Side-chain changes in a minibinder against a Flavobacterium DUF2188 protein

The target was a DUF2188 domain-containing protein from Flavobacterium.

Target sequence: MIARKIYHVTTNGNLGWKSMMENSCRTSVSGISKQDVVNRTIAMAKHHAKCSVVIHKRDGSIEEEKTYPINS

Starting sequence of the 90-residue minibinder: SLSRAEKIRILLEQFNNLVTRITIAKARGRKNYEKIKRKLIELMKSVLDKLKIVAGLSSGDVNKLKSLLDAGSDYTEVFNMLVSAVRALQ

Predicted starting complex, target first:
């Protein structure tokens, strides 16, 4: 059974936005634009057999979760 | 063979990623959130101690930032303050 991978897109303070895989201590993607970071994180997520991207608001609360593959 | 600047960048990234882990734990509604937060705050304090040595942060700045962490301040703002303090030394 392959465990579902989870990325989180969160604010990077005044530096913009970043993504990190849940349970990782390393940044996966970073950038100024939230949408750019989201798009690049989704591209990475699609390389995994099962993956979700959790998008946070600036205040840290969850805005949206995108799950791949889409019709699972 | 990491330069001083690269060591500083890595330490700042470590601090910010600890802030992110607190944010994720809160947003996920973790039952043991307070225990997770306390552990992550102690790790952030350890990073501040390393930045004192590597970046030359004053004891005053380090103690102020640690106090803000203990007070439950906005951790993203503490990170922004840390970045500002480090940049002022450059």
């Amino acid at each position: 059974m392959i465990a579902r991978k989870i990325y989180h897109v969160t604010t990077n303070g005044n530096l913009g936005w970043k993504s990190m895989m849940e349970n990782s201590c390393r940044t996966s993607v970073s950038g100024i634009s939230k949408q750019d970071v989201v798009n690049r994180t989704i591209a990475m997520a699609k390389h995994h057999a099962k993956c979700s991207v959790v998008i946070h608001k600036r205040d840290g609360s969850i805005e949206e979760e995108k799950t791949y593959p889409i019709n699972s | 063979s990491l330069s001083r600047a690269e060591k500083i960048r890595i330490l700042l990234e470590q601090f910010n990623n600890l802030v992110t882990r607190i944010t994720i734990a809160k947003a996920r509604g973790r039952k043991n959130y307070e225990k997770i937060k306390r552990k992550l705050i102690e790790l952030m304090k350890s990073v501040l101690d390393k930045l004192k040595i590597v970046a030359g942060l004053s004891s005053g700045d380090v103690n102020k930032l640690k106090s803000l962490l203990d007070a439950g301040s906005d951790y993203t703002e503490v990170f922004n303050m840390l970045v500002s303090a480090v940049r002022a030394l450059q």

All the structures and binding outcomes here were predicted by computation, and none was measured.

The first step, R30->M in a loop of the binder, scored about level with the starting design, which remained the running best. The arginine had held no steady contact with the target, and the methionine only grazed target E22. Removing a positive charge near that glutamate might have been costly, but there had been no persistent salt bridge to lose.

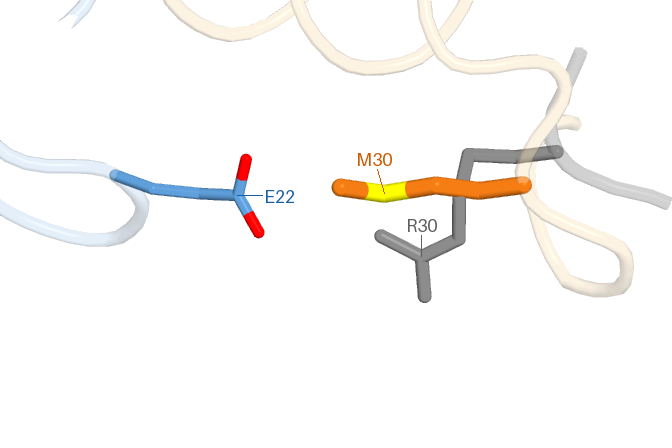
R30->M near target E22, with the old side chain in gray, the new one in orange and the target's residues in blue. The close-ups each come from a single predicted structure, whose polar contacts are dashed; the text follows the consensus of the predictions, so the two can differ.

E13->K, in binder helix 1, also left predicted binding about where it was, and was not kept. The glutamate had hydrogen-bonded to target T27, whereas the lysine hardly reached it. Elsewhere, binder R30 gained a salt bridge with target E22. Either that offset the loss, or the hydrogen bond had contributed little to begin with.

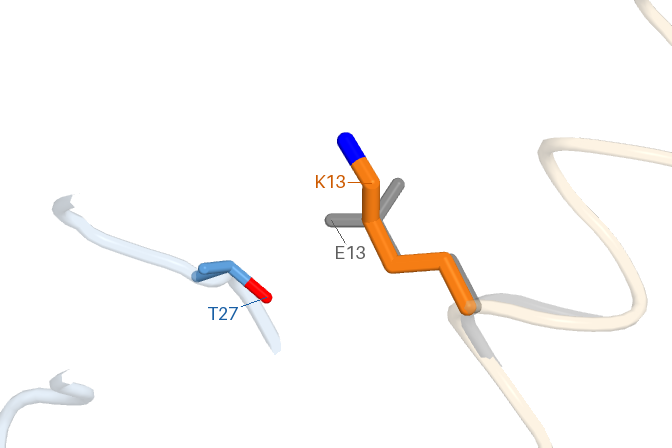
E13->K beside target T27.

The combination T23->Y/I24->K/R28->K/N80->F was predicted to destabilize the complex severely. In helix 1 of the running best, T23 had rested against target G60, I24 and R28 had both leaned on target H8, and R28 had formed a salt bridge with target E22. From helix 4, binder N80 had hydrogen-bonded to both the backbone and side chain of target N14. The variant could not be placed reliably on the target, and with so many sites disturbed together, no single change could be blamed.

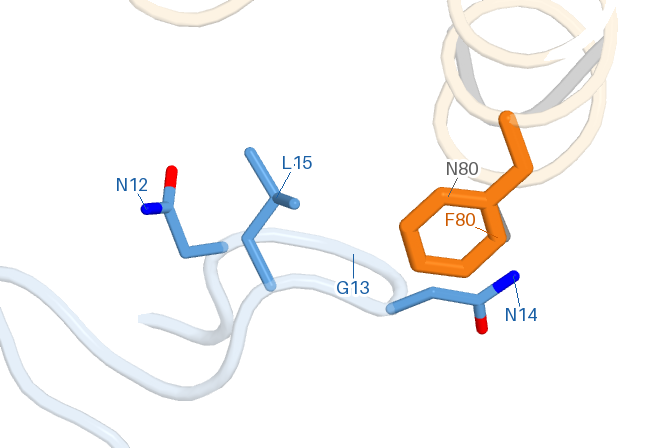
N80->F, with the variant laid onto the earlier design's pose, near target N12, G13, N14 and L15.

With T20->W, in helix 1, the modelled interaction got much weaker. The threonine had nestled among target T10, K18 and M20 and hydrogen-bonded to K18. The tryptophan lay against target T10, T11, H56 and G60 instead, with a hydrogen bond to the T11 backbone. Its neighbours adjusted too: binder N16 traded its bond to target N12 and its backbone bond with K18 for a different bond to K18, binder R28 came off target H8, and binder F79 picked up target N12 and G13. The indole was probably too large for the threonine's niche, and the new contacts did not make up for the fit it disturbed.

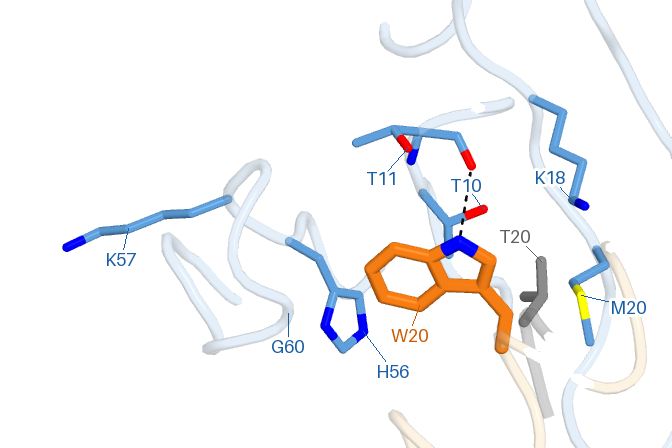
T20->W among target T10, T11, K18, M20, H56 and G60.

I24->Q, a turn further along the same helix, scored far below the running best. The isoleucine had packed against H8 on a target strand, and the glutamine variant had no dependable docked position. A flexible, polar amide was presumably a poor substitute for a compact hydrocarbon against the histidine ring.

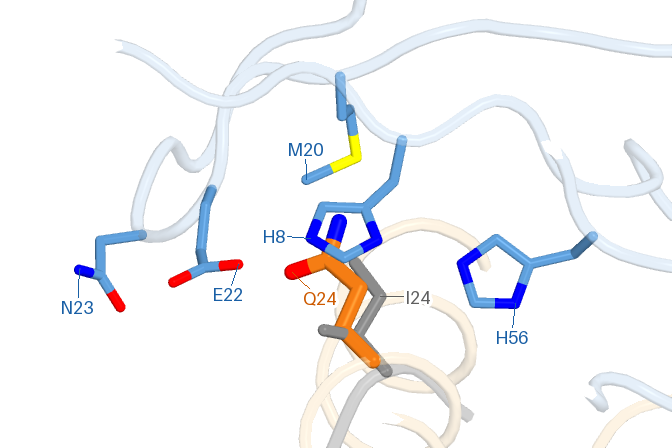
I24->Q with target H8, M20, E22 and H56.

N17->Y made the design less likely to bind, by the model. This helix 1 asparagine had hydrogen-bonded to target K18, T27 and the backbone of C25 while touching M20. The tyrosine lay against target M20 and C25 but made none of those bonds. Binder E13 also lost its bond to target T27, binder N16 its backbone bond with target K18, and binder T20 its packing against target T10. A small amide, able to both donate and accept hydrogen bonds, seemed to suit this polar patch better than a bulky ring.

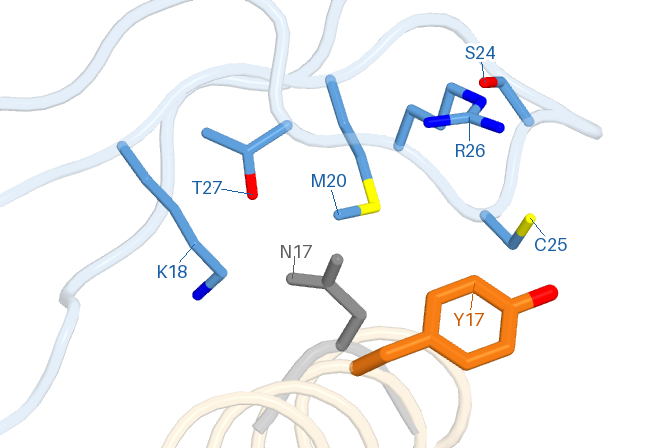
N17->Y facing target K18, M20, C25 and T27.

The next step, I24->L, was predicted to diminish binding sharply. Where the isoleucine had sat against target H8, the leucine gave no trustworthy arrangement of the two chains. The two residues have the same size and similar hydrophobicity, so the result pointed to shape: isoleucine branches at the beta carbon and leucine one carbon further out.

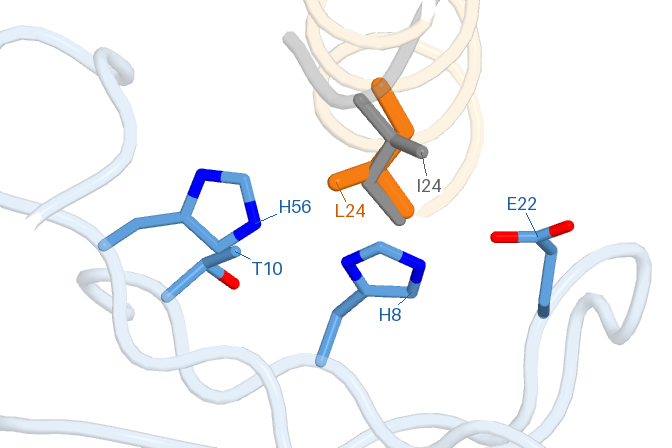
I24->L near target H8, T10, E22 and H56.

I24->F scored far below the running best as well. This time a complex was modelled, with the ring keeping the contact with target H8 and extending to M20 and E22. Binder N16 gained packing against target N12, while binder R28 lost its own against target H8. The phenylalanine may have crowded the arginine off the histidine, although the contacts alone did not explain so large a drop.

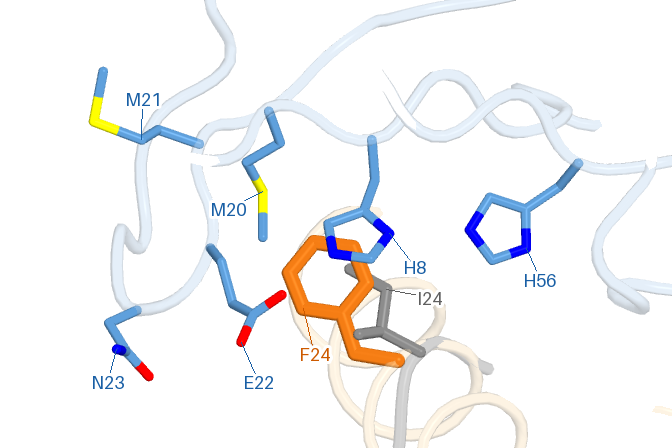
I24->F with target H8, M20, E22 and their neighbours.

T20->K was predicted to destabilize the complex greatly. The threonine's close fit among target T10, K18 and M20 gave way to a model with no settled binding mode. A lysine here would have put a long, positively charged chain beside target K18, so repulsion may have played a part. Since the uncharged tryptophan had also fared badly, limited room and the lost threonine hydrogen bond were the more general explanation.

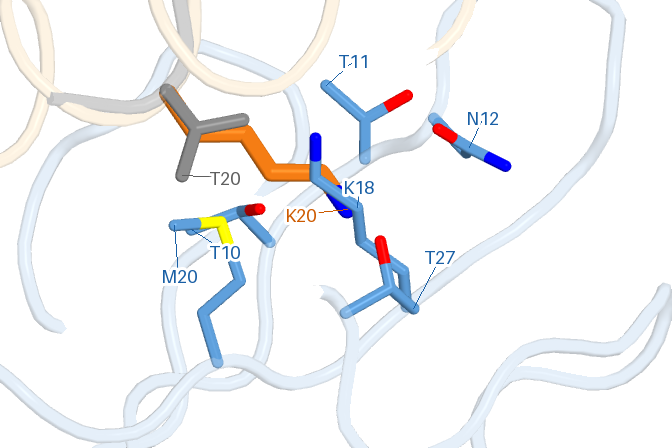
T20->K, superimposed on the earlier design's pose, among target T10, N12, K18 and M20.

After I24->N, the design was much less likely to bind, by the model. No reliable complex emerged to show what replaced the isoleucine's contact with target H8. Asparagine is no bigger than isoleucine, so excess bulk was an unlikely cause, and the loss of a well-shaped nonpolar surface fitted better.

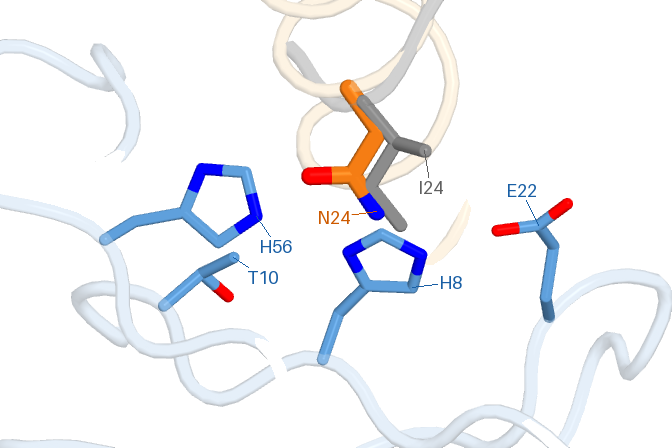
I24->N, laid onto the earlier design's pose, beside target H8, T10, E22 and H56.

The modelled interaction also became far weaker with I24->H. Two histidines can stack, but the binder's placement was too uncertain to suggest any such pairing with target H8. A flat, polar ring apparently could not reproduce the isoleucine's packing.

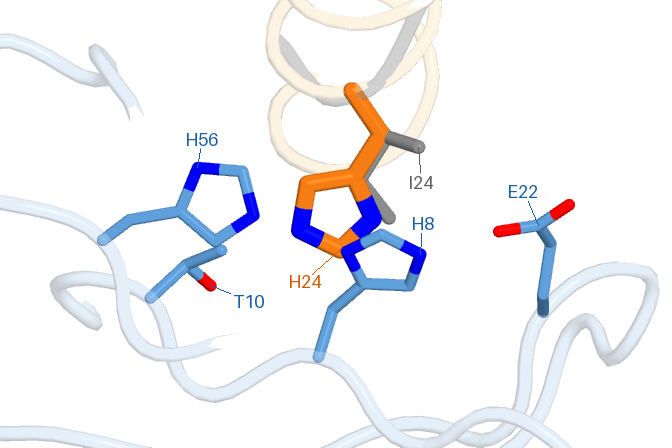
I24->H, overlaid on the earlier design's pose, with target H8, T10, E22 and H56.

E13->Q/N17->I/A27->L/T76->H scored far below the running best, which was still the starting design. Before the changes, binder E13 had bonded to target T27, binder N17 to target K18, C25 and T27, and binder A27 had touched target I62. T76, in helix 4, had only brushed target T11 and G13. The variant found no convincing position on the target. N17->I was a reasonable suspect, because an isoleucine side chain cannot make the amide's hydrogen bonds, but this step did not isolate it.

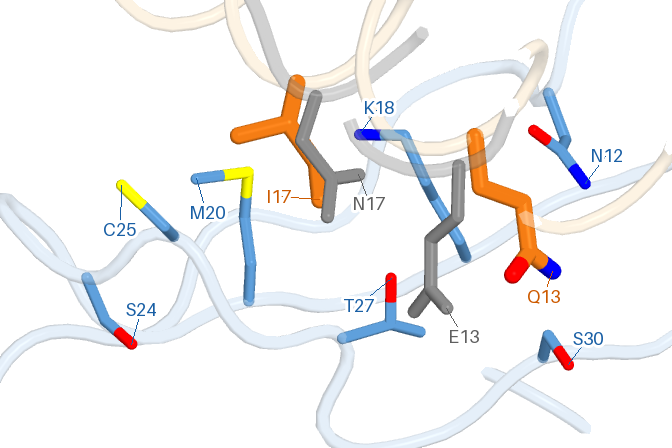
N17->I and E13->Q near target K18, M20, C25 and T27.

F79->I, in helix 4, was predicted to boost binding, and the variant became the running best. The phenylalanine had packed against target L15, while the isoleucine made no lasting target contact. The gains appeared on helix 1, where binder E13 bonded to the backbone of target T27, and binder N17 and L18 settled against target C25. Against that, binder N16 lost its backbone bond with target K18, and binder N80 lost its packing and backbone bond with target N14. The smaller side chain may have let the binder sit a little differently, but this exchange of contacts did not clearly explain the gain.

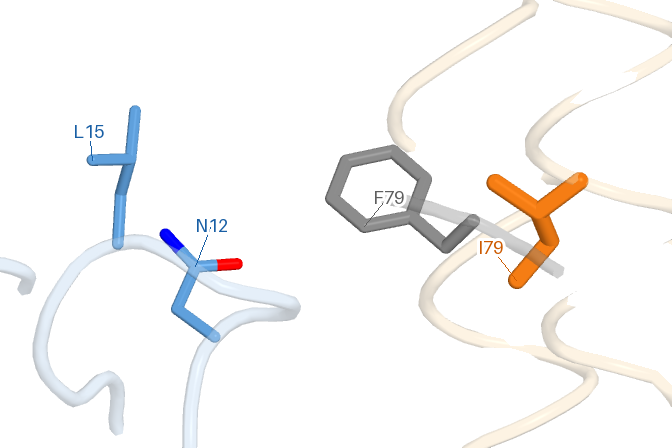
F79->I beside target N12 and L15.

On that background, N16->S made the modelled interaction stronger and was carried forward. The helix 1 asparagine had hydrogen-bonded to target N12. The serine kept that partner and added both a side-chain and a backbone hydrogen bond with target K18. Binder T20 gained a bond to target T10, and binder N80 met target G13 and recovered its bond to the N14 backbone. Some packing was given up, between binder N17 and L18 and target C25, and between binder R21 and target N23. The shorter side chain plausibly let the helix sit against the target strands with better hydrogen-bond geometry.

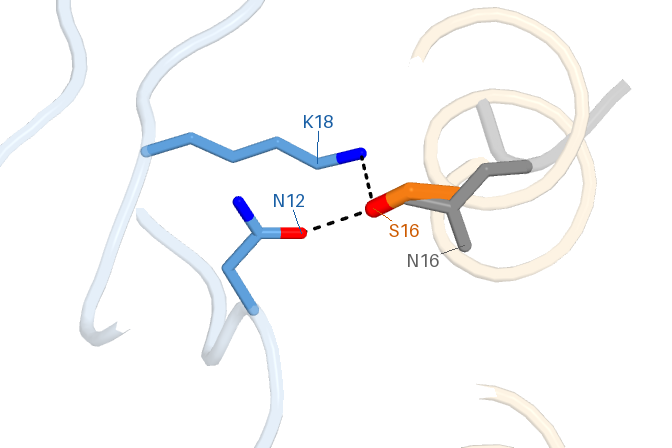
N16->S with target N12 and K18.

I24->H, tried again with S16 and I79 in the binder, was predicted to diminish binding heavily. The isoleucine had still been resting on target H8, and the histidine variant again could not be docked with any certainty. The added hydrogen bonds elsewhere evidently did not compensate for losing it.

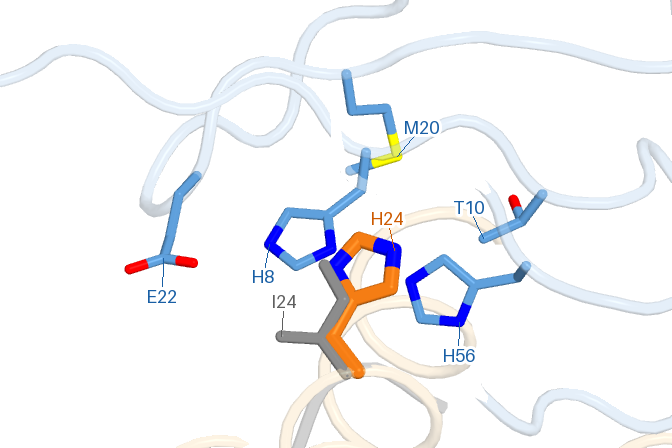
I24->H near target H8, T10, M20, E22 and H56.

L40->A, in helix 2, made no appreciable difference to predicted binding and was not retained. Neither the leucine nor the alanine had a steady contact with the target, consistent with a position outside the binding face formed by helices 1 and 4.

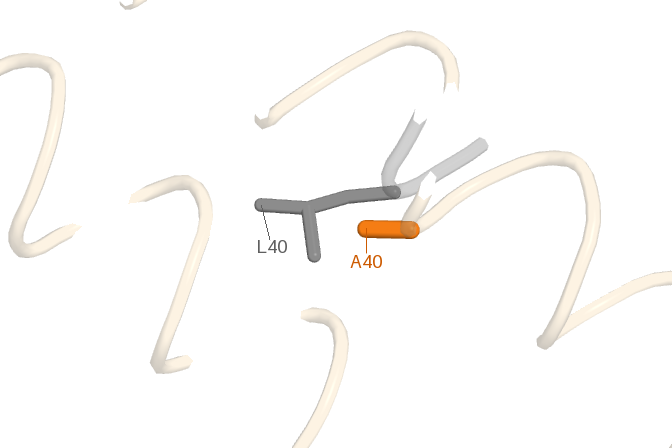
L40->A, with no target residue close enough to be drawn.

L18->A/R30->M/L43->E/I79->F was predicted to stabilize the complex, and all four changes passed into the running best. Binder positions 18, in helix 1, and 43, in helix 2, had no steady target contact before or after, and M30 only skimmed target E22. I79 had scarcely reached target N12, whereas the restored phenylalanine packed against both N12 and L15. Binder R28 also gained packing against target H8. The ring offered a tempting explanation, but it had scored below isoleucine when the binder still carried N16, and R30->M alone had been neutral in the starting design. The gain could therefore be assigned only to the set.

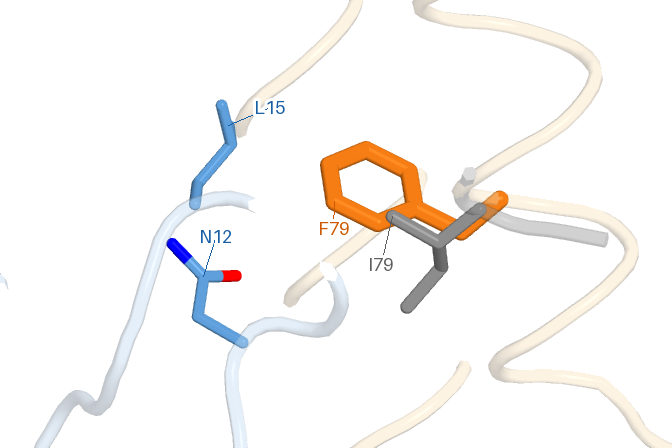
I79->F beside target N12 and L15.

A27->Q, in helix 1, scored about the same as the running best and was not adopted. The alanine had touched only target I62, while the glutamine spread across H56, G60, S61 and I62. Binder R28 added a salt bridge with target E65, and binder M30 packed against target E22. There was room for a longer side chain, but the cost of ordering and partly desolvating it may have cancelled the extra contacts.

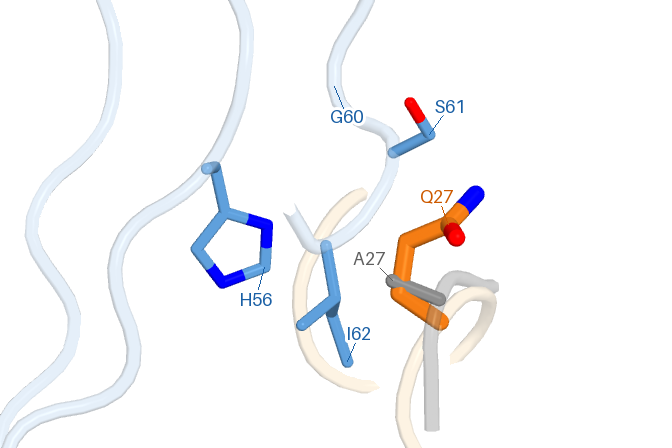
A27->Q with target H56, G60, S61 and I62.

The best design overall was thus the one carrying N16->S/L18->A/R30->M/L43->E relative to the start, with position 79 back at phenylalanine. It scored far above the starting design, and its interface was predicted with confidence.

Its sequence: SLSRAEKIRILLEQFSNAVTRITIAKARGMKNYEKIKRKLIEEMKSVLDKLKIVAGLSSGDVNKLKSLLDAGSDYTEVFNMLVSAVRALQ

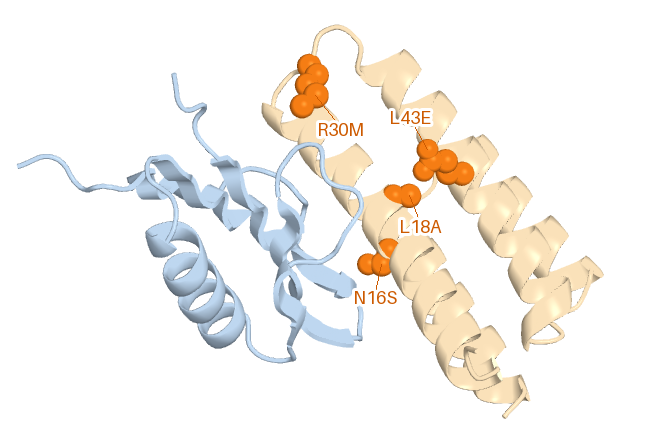
The whole final complex, with the target in pale blue, the binder in pale orange and the side chains that differ from the start as orange spheres.

Against this target, the predictions favored a binder with compact, closely fitted side chains along helix 1. Binder S16, N17 and T20 formed the polar centre, each hydrogen-bonding to target K18, with S16 also reaching target N12, N17 reaching target C25 and T27, and T20 reaching target T10. Beside them, binder position 24 called for isoleucine against target H8, flanked by R28, which touched the same histidine and paired with target E22. Binder T23 and A27 covered target G60 and I62, and R21 lay on target M20. From helix 4, F79, N80 and V83 met the target's N12 to L15 stretch with nonpolar packing and amide hydrogen bonds, although the preference at 79 was not settled.

The predictions disfavored a large or long, charged side chain at binder position 20, an aromatic ring in place of N17, and every replacement tried for I24, even leucine. They tolerated the single changes made at binder positions 13, 27, 30 and 40. Touching more of the target was not enough to raise predicted binding, and the favored designs kept small hydrogen-bonding residues around target K18 and the isoleucine on target H8.